User: What chemical problem does this site pose? The target is a DUF7587 domain-containing protein from Suillus, and the binder is a 65-residue minibinder.

Target: MDELQDLPQYFYRVFDEESRSQFHETRGFVASIPNAFYNPAHRNALLELERHMDRNSSNPTPFVSMTASREKALEYALQRVDKQRRTVTIAKIDSSRLTKAKVDIHRMCVLVKQTGAEIKREAMNEHEYLCVRCIPANAVIQRLTLDDEQQ

Starting binder: MSREEYEKILREVRRIKEELGPEALKLYRSISDDDLVRMYNFLGASLFRRYVERRVKRRLRRRRR

Here is the predicted structure of the unmutated complex.
Amino acid sequence: MDELQDLPQYFYRVFDEESRSQFHETRGFVASIPNAFYNPAHRNALLELERHMDRNSSNPTPFVSMTASREKALEYALQRVDKQRRTVTIAKIDSSRLTKAKVDIHRMCVLVKQTGAEIKREAMNEHEYLCVRCIPANAVIQRLTLDDEQQ
Amino acid sequence: MSREEYEKILREVRRIKEELGPEALKLYRSISDDDLVRMYNFLGASLFRRYVERRVKRRLRRRRR
Repeated sequence: MDELQDLPQYFYRVFDEESRSQFHETRGFVASIPNAFYNPAHRNALLELERHMDRNSSNPTPFVSMTASREKALEYALQRVDKQRRTVTIAKIDSSRLTKAKVDIHRMCVLVKQTGAEIKREAMNEHEYLCVRCIPANAVIQRLTLDDEQQ
Repeated sequence: MSREEYEKILREVRRIKEELGPEALKLYRSISDDDLVRMYNFLGASLFRRYVERRVKRRLRRRRR
């Protein structure tokens, strides 16, 4: 509870042409299951979280991921460039606009403790956050697309 | 952004590229000033430097093959 009162000023979302949630100028980022109600006390919460964290899966989830760390965002973006993804993009998200829009935000490390989810990726860190259903377009204040290198 | 902010960032970008050496200077010539300023403004000096270093290393590996 106390930690949620001191949300980071900015969040960053990294995506590319193969990401399930793309940026739309009017809708922002919309989760694969945008109409789902997510309740961490509900029996489905564990399954939804584990499904989202399975990076080898394209299963629909109600979440859109972001990180509070600009450094991690660049690292994630460069990893995608190394995999020869095109249009690798970092979106900068204004936290205050998320809270004004009443976006449901969960800190991953807290959510994992609450649900008991088992996460396959052990690089989970304190900077990871999830938005339920969407990140509204007006909360995305900047986007940087990394250049395709020649060839 | 203001013209003054733009020119300040551009001077910082040039300083960083000079510090990184001639291969970074070649990279600067292949990327527009506007793109470099946008990258710097987004990333900040430290991460911008890391990004440029990564690009230079990749170019060097391609040339040596």

Reply: The site mixes greasy and charged surfaces, so a binder must cover hydrocarbon without stranding charges. The starting binder sets Phe42 against the target's strands, Leu47 against a target helix, and arginines beside target acids. All structures and binding outcomes here are computed, not measured.

User: What happens to binding in the L47A variant?

Reply: It likely goes down. The binder's Leu47 rests on target Arg70, Glu71 and Leu74, and the alanine variant has no reliable predicted pose. A methyl group probably cannot cover that patch.

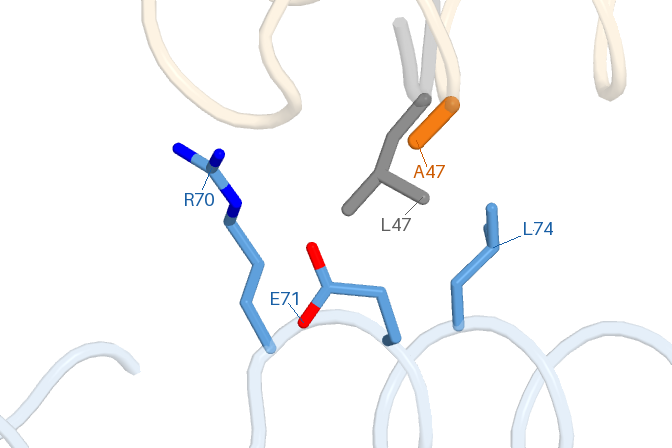
L47A beside target Arg70, Glu71 and Leu74, with the old side chain gray, the new one orange and target residues blue. Only one of the repeated predictions is pictured each time, with dashes for its possible hydrogen bonds; the discussion ignores those that don't recur across predictions.

User: Would L43E+R58F make the binder better?

Reply: Probably not; it looks far worse, with no dependable pose. The binder's Leu43 touches target Leu144 and hydrogen-bonds through its backbone to Arg70, while binder Arg58 pairs with target Glu149. Burying an acid or losing that pairing could each hurt.

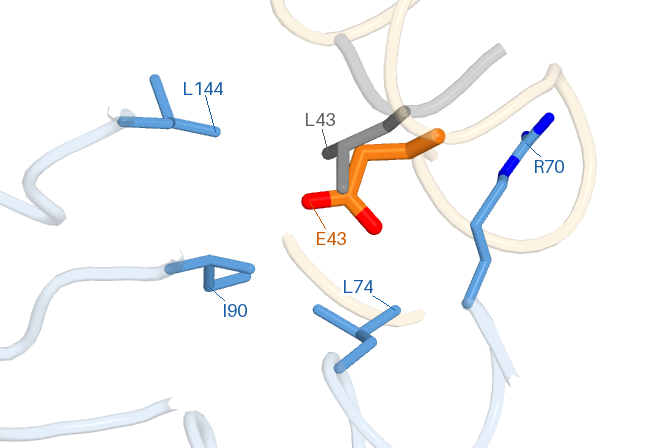
L43E near target Arg70, Leu74, Ile90 and Leu144.

User: Which direction does the affinity move with G44W+R58K?

Reply: Sharply downward, in the prediction, and the pose becomes uncertain. The binder's Gly44 sits in a loop, grazing target Arg70. Lysine keeps the charge at 58, so a bulky tryptophan disrupting the turn is the likelier cause, though neither mutation is tested alone.

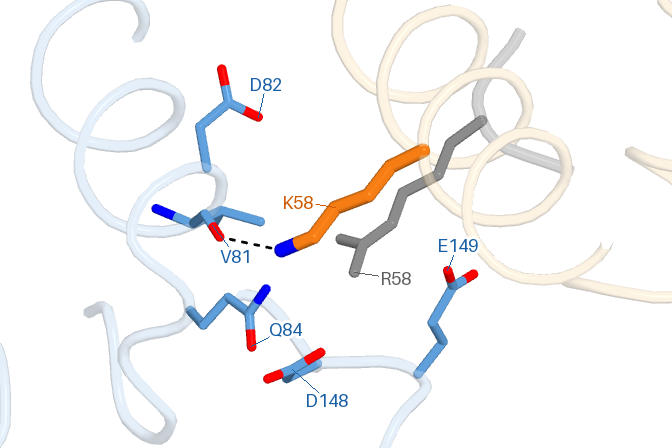
R58K near target Val81, Asp82, Gln84, Asp148 and Glu149.

User: What happens to binding with K17R+A45P?

Reply: It likely goes up, making this the parent sequence. Neither position holds a target contact, before or after. Elsewhere, binder Arg54 gains a salt bridge to target Glu75, and binder Leu43 loses its bond to Arg70. Proline may steady the start of helix 4, but the credit belongs to the pair.

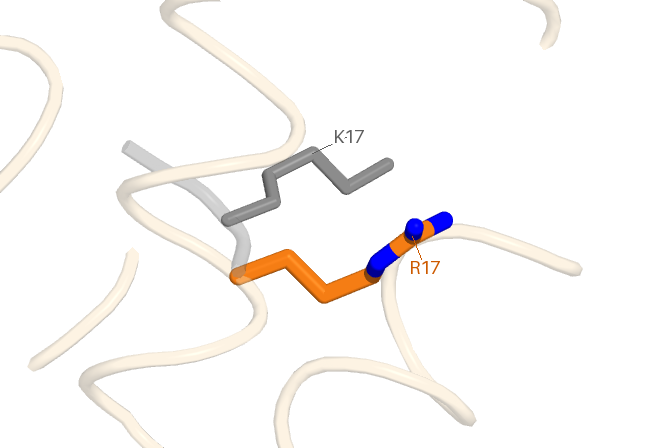
K17R, with no target residue close enough to draw.

User: Would F42H+R54I improve the binder?

Reply: Probably not; it looks much worse, and cannot be placed reliably. In the parent sequence, Phe42 nestles among target Ile90, Lys92, Gln142, Arg143 and Leu144, while Arg54 bridges target Glu75 and Asp82. Histidine is more polar and isoleucine cannot form salt bridges, so both may contribute.

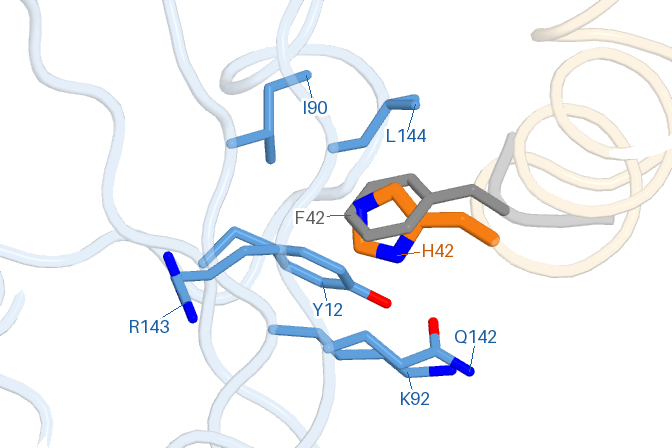
F42H among target Tyr12, Ile90, Lys92, Gln142, Arg143 and Leu144.

User: Which way does affinity move with R55L+R58E?

Reply: Downward, as modelled. Binder position 55 only brushes the target with either residue. Binder Arg58, which by now bonds to the backbone of target Val81 and pairs with Asp82, loses those contacts as glutamate, and binder Arg54 lets go of target Glu75. Removing positive charge and adding an acid probably suits this acidic surface poorly.

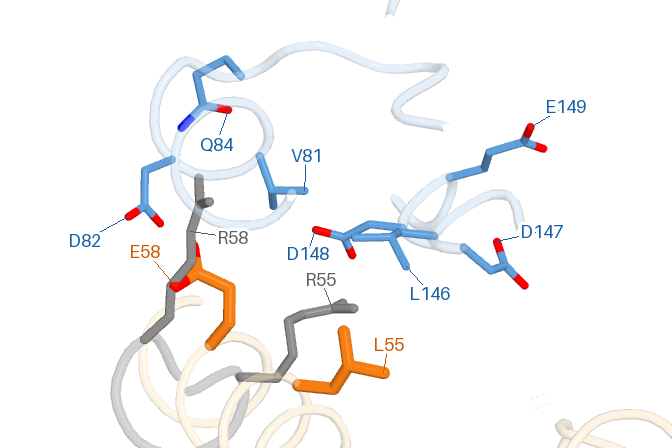
R55L+R58E near target Val81, Asp82, Gln84 and Leu146 through Glu149.

User: What happens to binding in the F42Y+L43I variant?

Reply: It likely falls steeply, leaving no trustworthy pose. Tyrosine adds a hydroxyl where binder Phe42 fits against the target's strands, and isoleucine changes the branching where binder Leu43 meets target Leu144. Such small changes suggest a tight fit, though their effects cannot be separated.

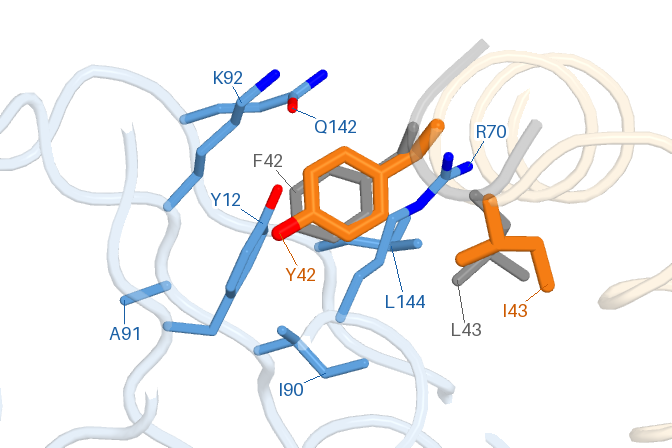
F42Y+L43I near target Tyr12, Arg70, Ile90, Lys92, Gln142 and Leu144.

User: Would D35H make the binder better?

Reply: Probably, yes, and it joins the parent sequence. Asp35, on binder helix 3, has no lasting target contact, whereas histidine hydrogen-bonds to the backbone of target Thr145. Removing an acid near target Asp147 and Asp148 may also help. The predicted gain comes despite binder Arg58 losing its bond to target Val81.

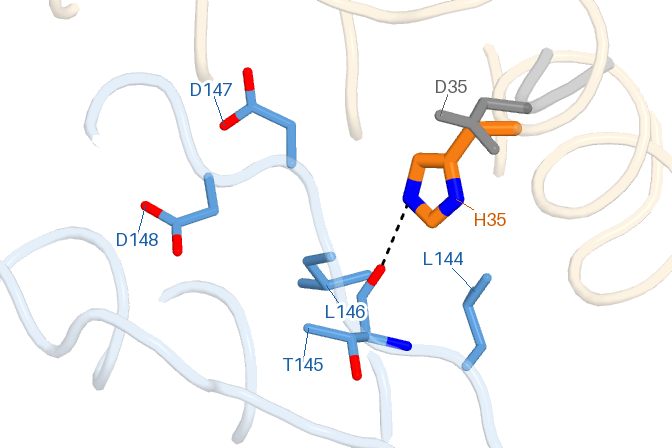
D35H beside target Leu144 through Asp148, including Thr145.

User: Which direction does affinity take with F42T?

Reply: Far downward, by prediction, with no settled pose. The binder's Phe42 ring lies against target Tyr12, Ile90, Lys92, Gln142 and Leu144, and small, polar threonine presumably leaves that pocket unfilled. This round isolates the importance of position 42.

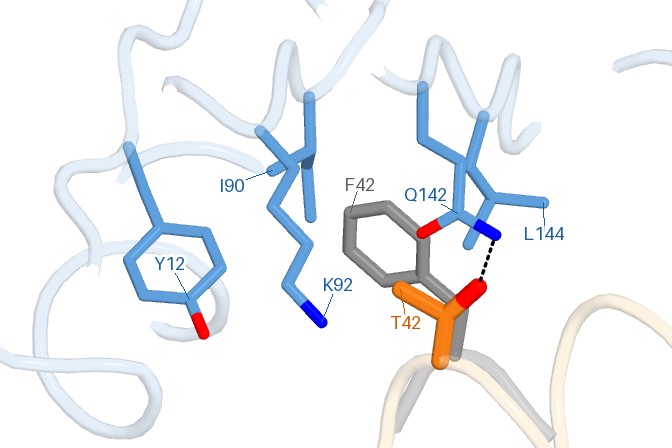
F42T among target Tyr12, Ile90, Lys92, Gln142 and Leu144.

User: What happens to binding with I31V+F42K?

Reply: It likely drops a long way, again without a credible pose. Binder Ile31, in a loop, has no consistent target contact. That points toward the lysine, which replaces the ring with a positive charge near target Lys92, although valine's share is unknown.

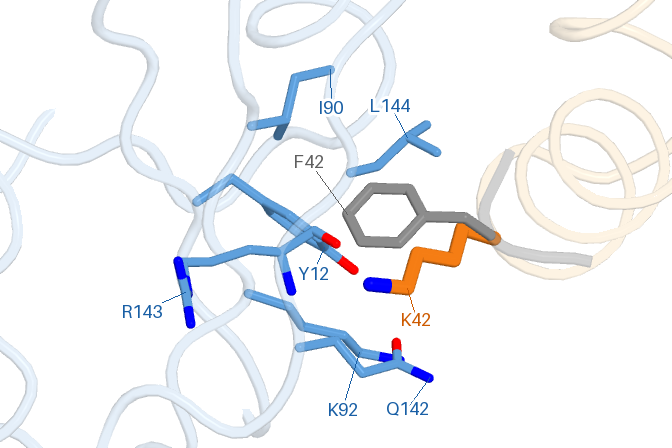
F42K, laid onto the earlier design's pose, near target Tyr12, Ile90, Lys92, Gln142, Arg143 and Leu144.

User: Would L20Y give a better binder?

Reply: Probably, yes, so it is carried forward. Neither residue at this spot on binder helix 1 engages the target. Binder Arg38 gains a hydrogen bond to the backbone of target Arg143, while binder Tyr51 loses touch with target Leu146. The effect seems indirect.

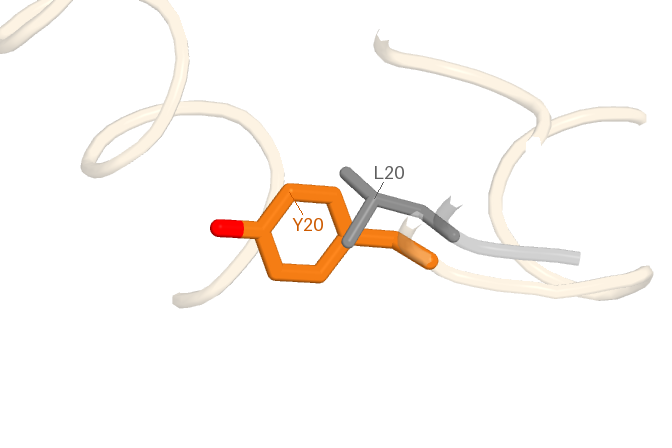
L20Y, with no target residue within drawing range.

User: Where does affinity go with R63K?

Reply: Nowhere much; it is predicted to stay put, and the parent sequence stands. Both residues leave the binder's tail positive and clear of the target. Binder Arg38 loses its bond to target Arg143 at no evident cost.

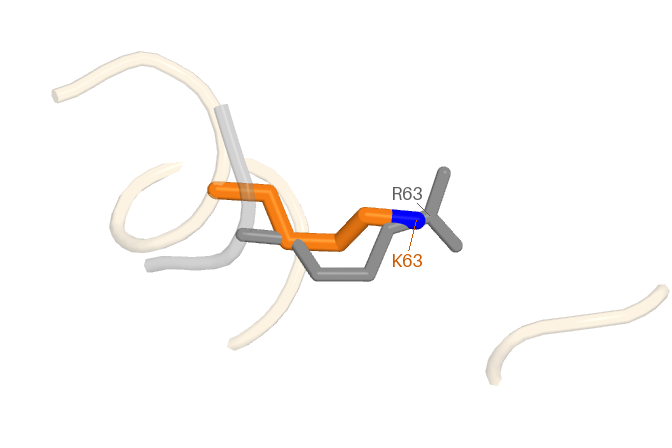
R63K, with no target residue near enough to show.

User: What happens to binding in the D34A+R58T variant?

Reply: It likely goes up, and both mutations enter the parent sequence. Binder Arg58, by now merely leaning on target Val81 and Asp82, gives way to a threonine that hydrogen-bonds to Asp82. Binder position 34 stays out of contact, but alanine removes an acid and favors helix. Either could account for the gain.

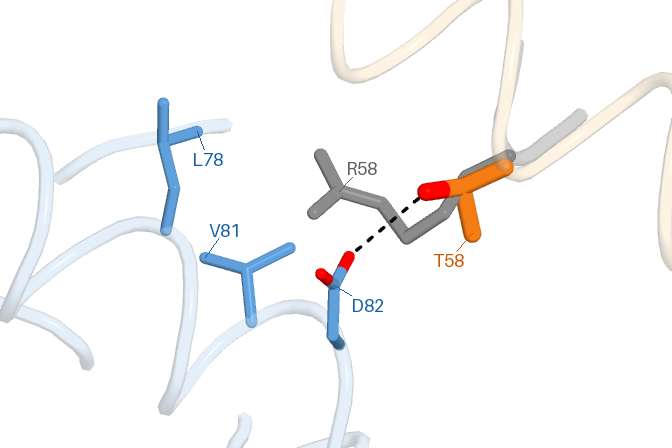
R58T beside target Leu78, Val81 and Asp82.

User: Would F48L+R50T make the binder better?

Reply: Probably not; it looks far worse. Binder position 50 touches target Leu74 as either residue, and position 48 has no steady target contact either way. Binder His35 slips off target Asp148 and binder Phe42 picks up Arg143, which hardly explains so large a loss.

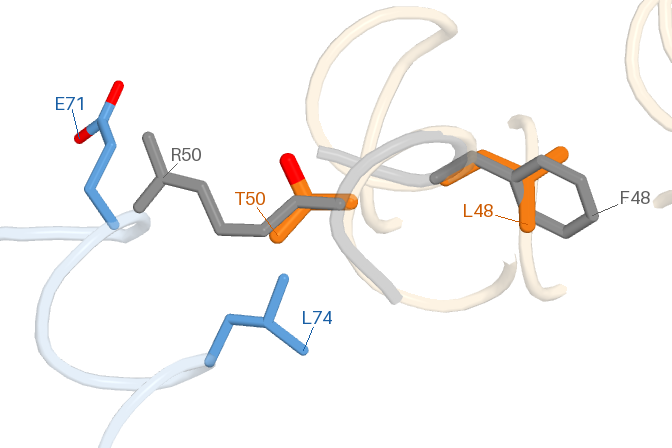
F48L+R50T near target Glu71 and Leu74.

User: Which direction does affinity move with R50T alone?

Reply: Nowhere; it is expected to stay about level, so the parent sequence keeps Arg50. Threonine preserves the contact with target Leu74, though binder Phe42 loses target Tyr12. This implicates F48L, alone or in combination, in the previous round's loss, perhaps because Phe48 supports the binder's fold.

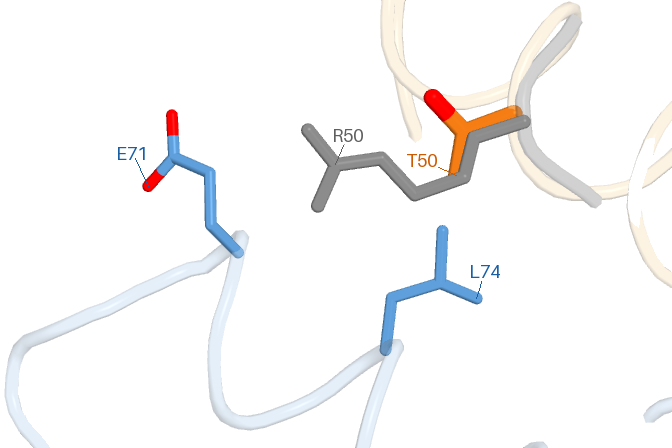
R50T near target Glu71 and Leu74.

User: What happens to binding with L27F+Y28L?

Reply: It likely goes down. These positions on binder helix 2 make no regular target contact, before or after. Binder Leu43 trades its backbone bond to target Arg70, present again in the parent sequence, for contact with Leu144. Altered packing within the binder may be responsible.

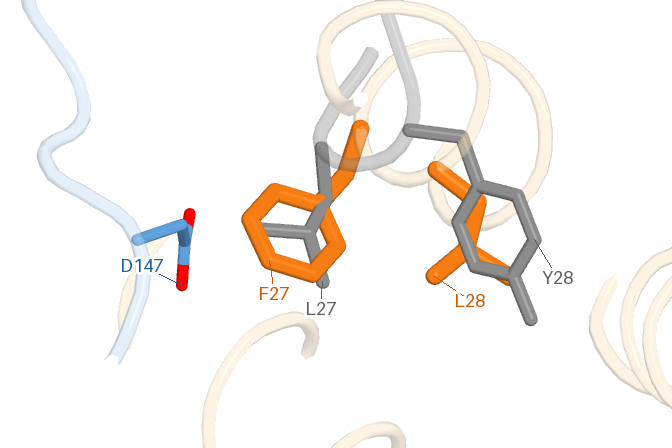
L27F+Y28L with target Asp147.

User: Would D33R improve the binder?

Reply: Probably not; it looks worse. Neither residue at this position on binder helix 3 holds on to the target, so contacts offer no explanation. Aspartate may stabilize the start of that helix.

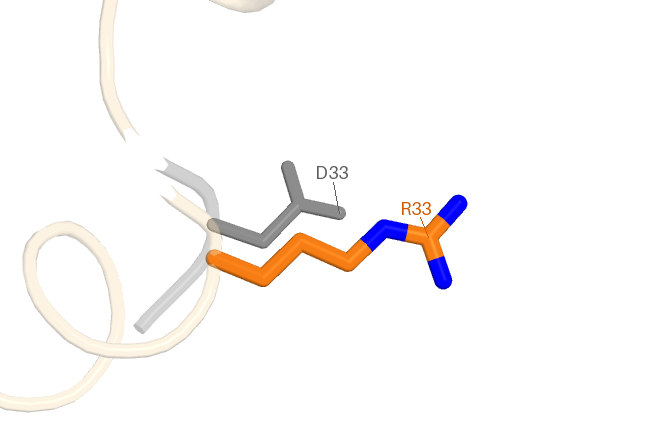
D33R, with no target residue close enough to include.

User: Which design comes out best overall?

Reply: The one carrying K17R+L20Y+D34A+D35H+A45P+R58T. Its predicted binding is far better than the starting binder's, and its modelled interface is confident.

Final binder: MSREEYEKILREVRRIREEYGPEALKLYRSISDAHLVRMYNFLGPSLFRRYVERRVKTRLRRRRR

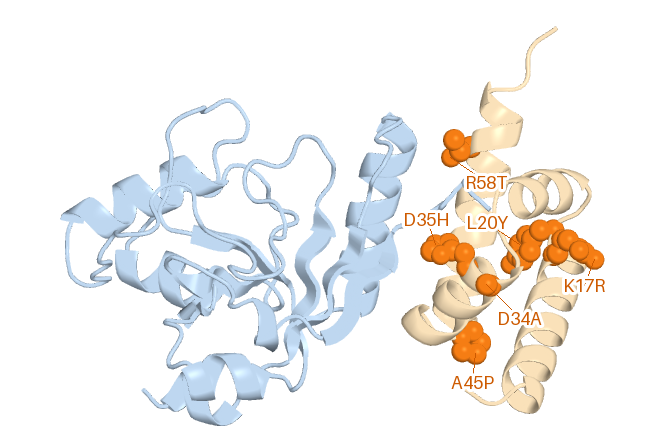
The final complex, with the target pale blue, the binder pale orange and side chains that differ from the start as orange spheres.

User: What does this target want from a binder?

Reply: The predictions favor a hydrophobic center: phenylalanine at binder position 42 in the pocket on the target's strands, Met39 on target Leu144, and leucines at 43 and 47 by target Arg70. Binder Tyr51 covers target Leu78 and hydrogen-bonds to Asp147.

Around that center, they favor positive charges and hydrogen-bond donors. Binder Arg54 pairs with target Glu75 and Asp82, binder Arg55 with target Asp147, and binder Thr58 bonds to target Asp82. Binder His35 and Arg38 reach the target backbone at Thr145 and Arg143.

They disfavor replacing binder Phe42, shrinking Leu47 or putting arginine at 33. Paired mutations also caution against acids at 43 or 58, bulk at 44, and disturbing Leu27, Tyr28 or Phe48, which may shape the binder without gripping the target.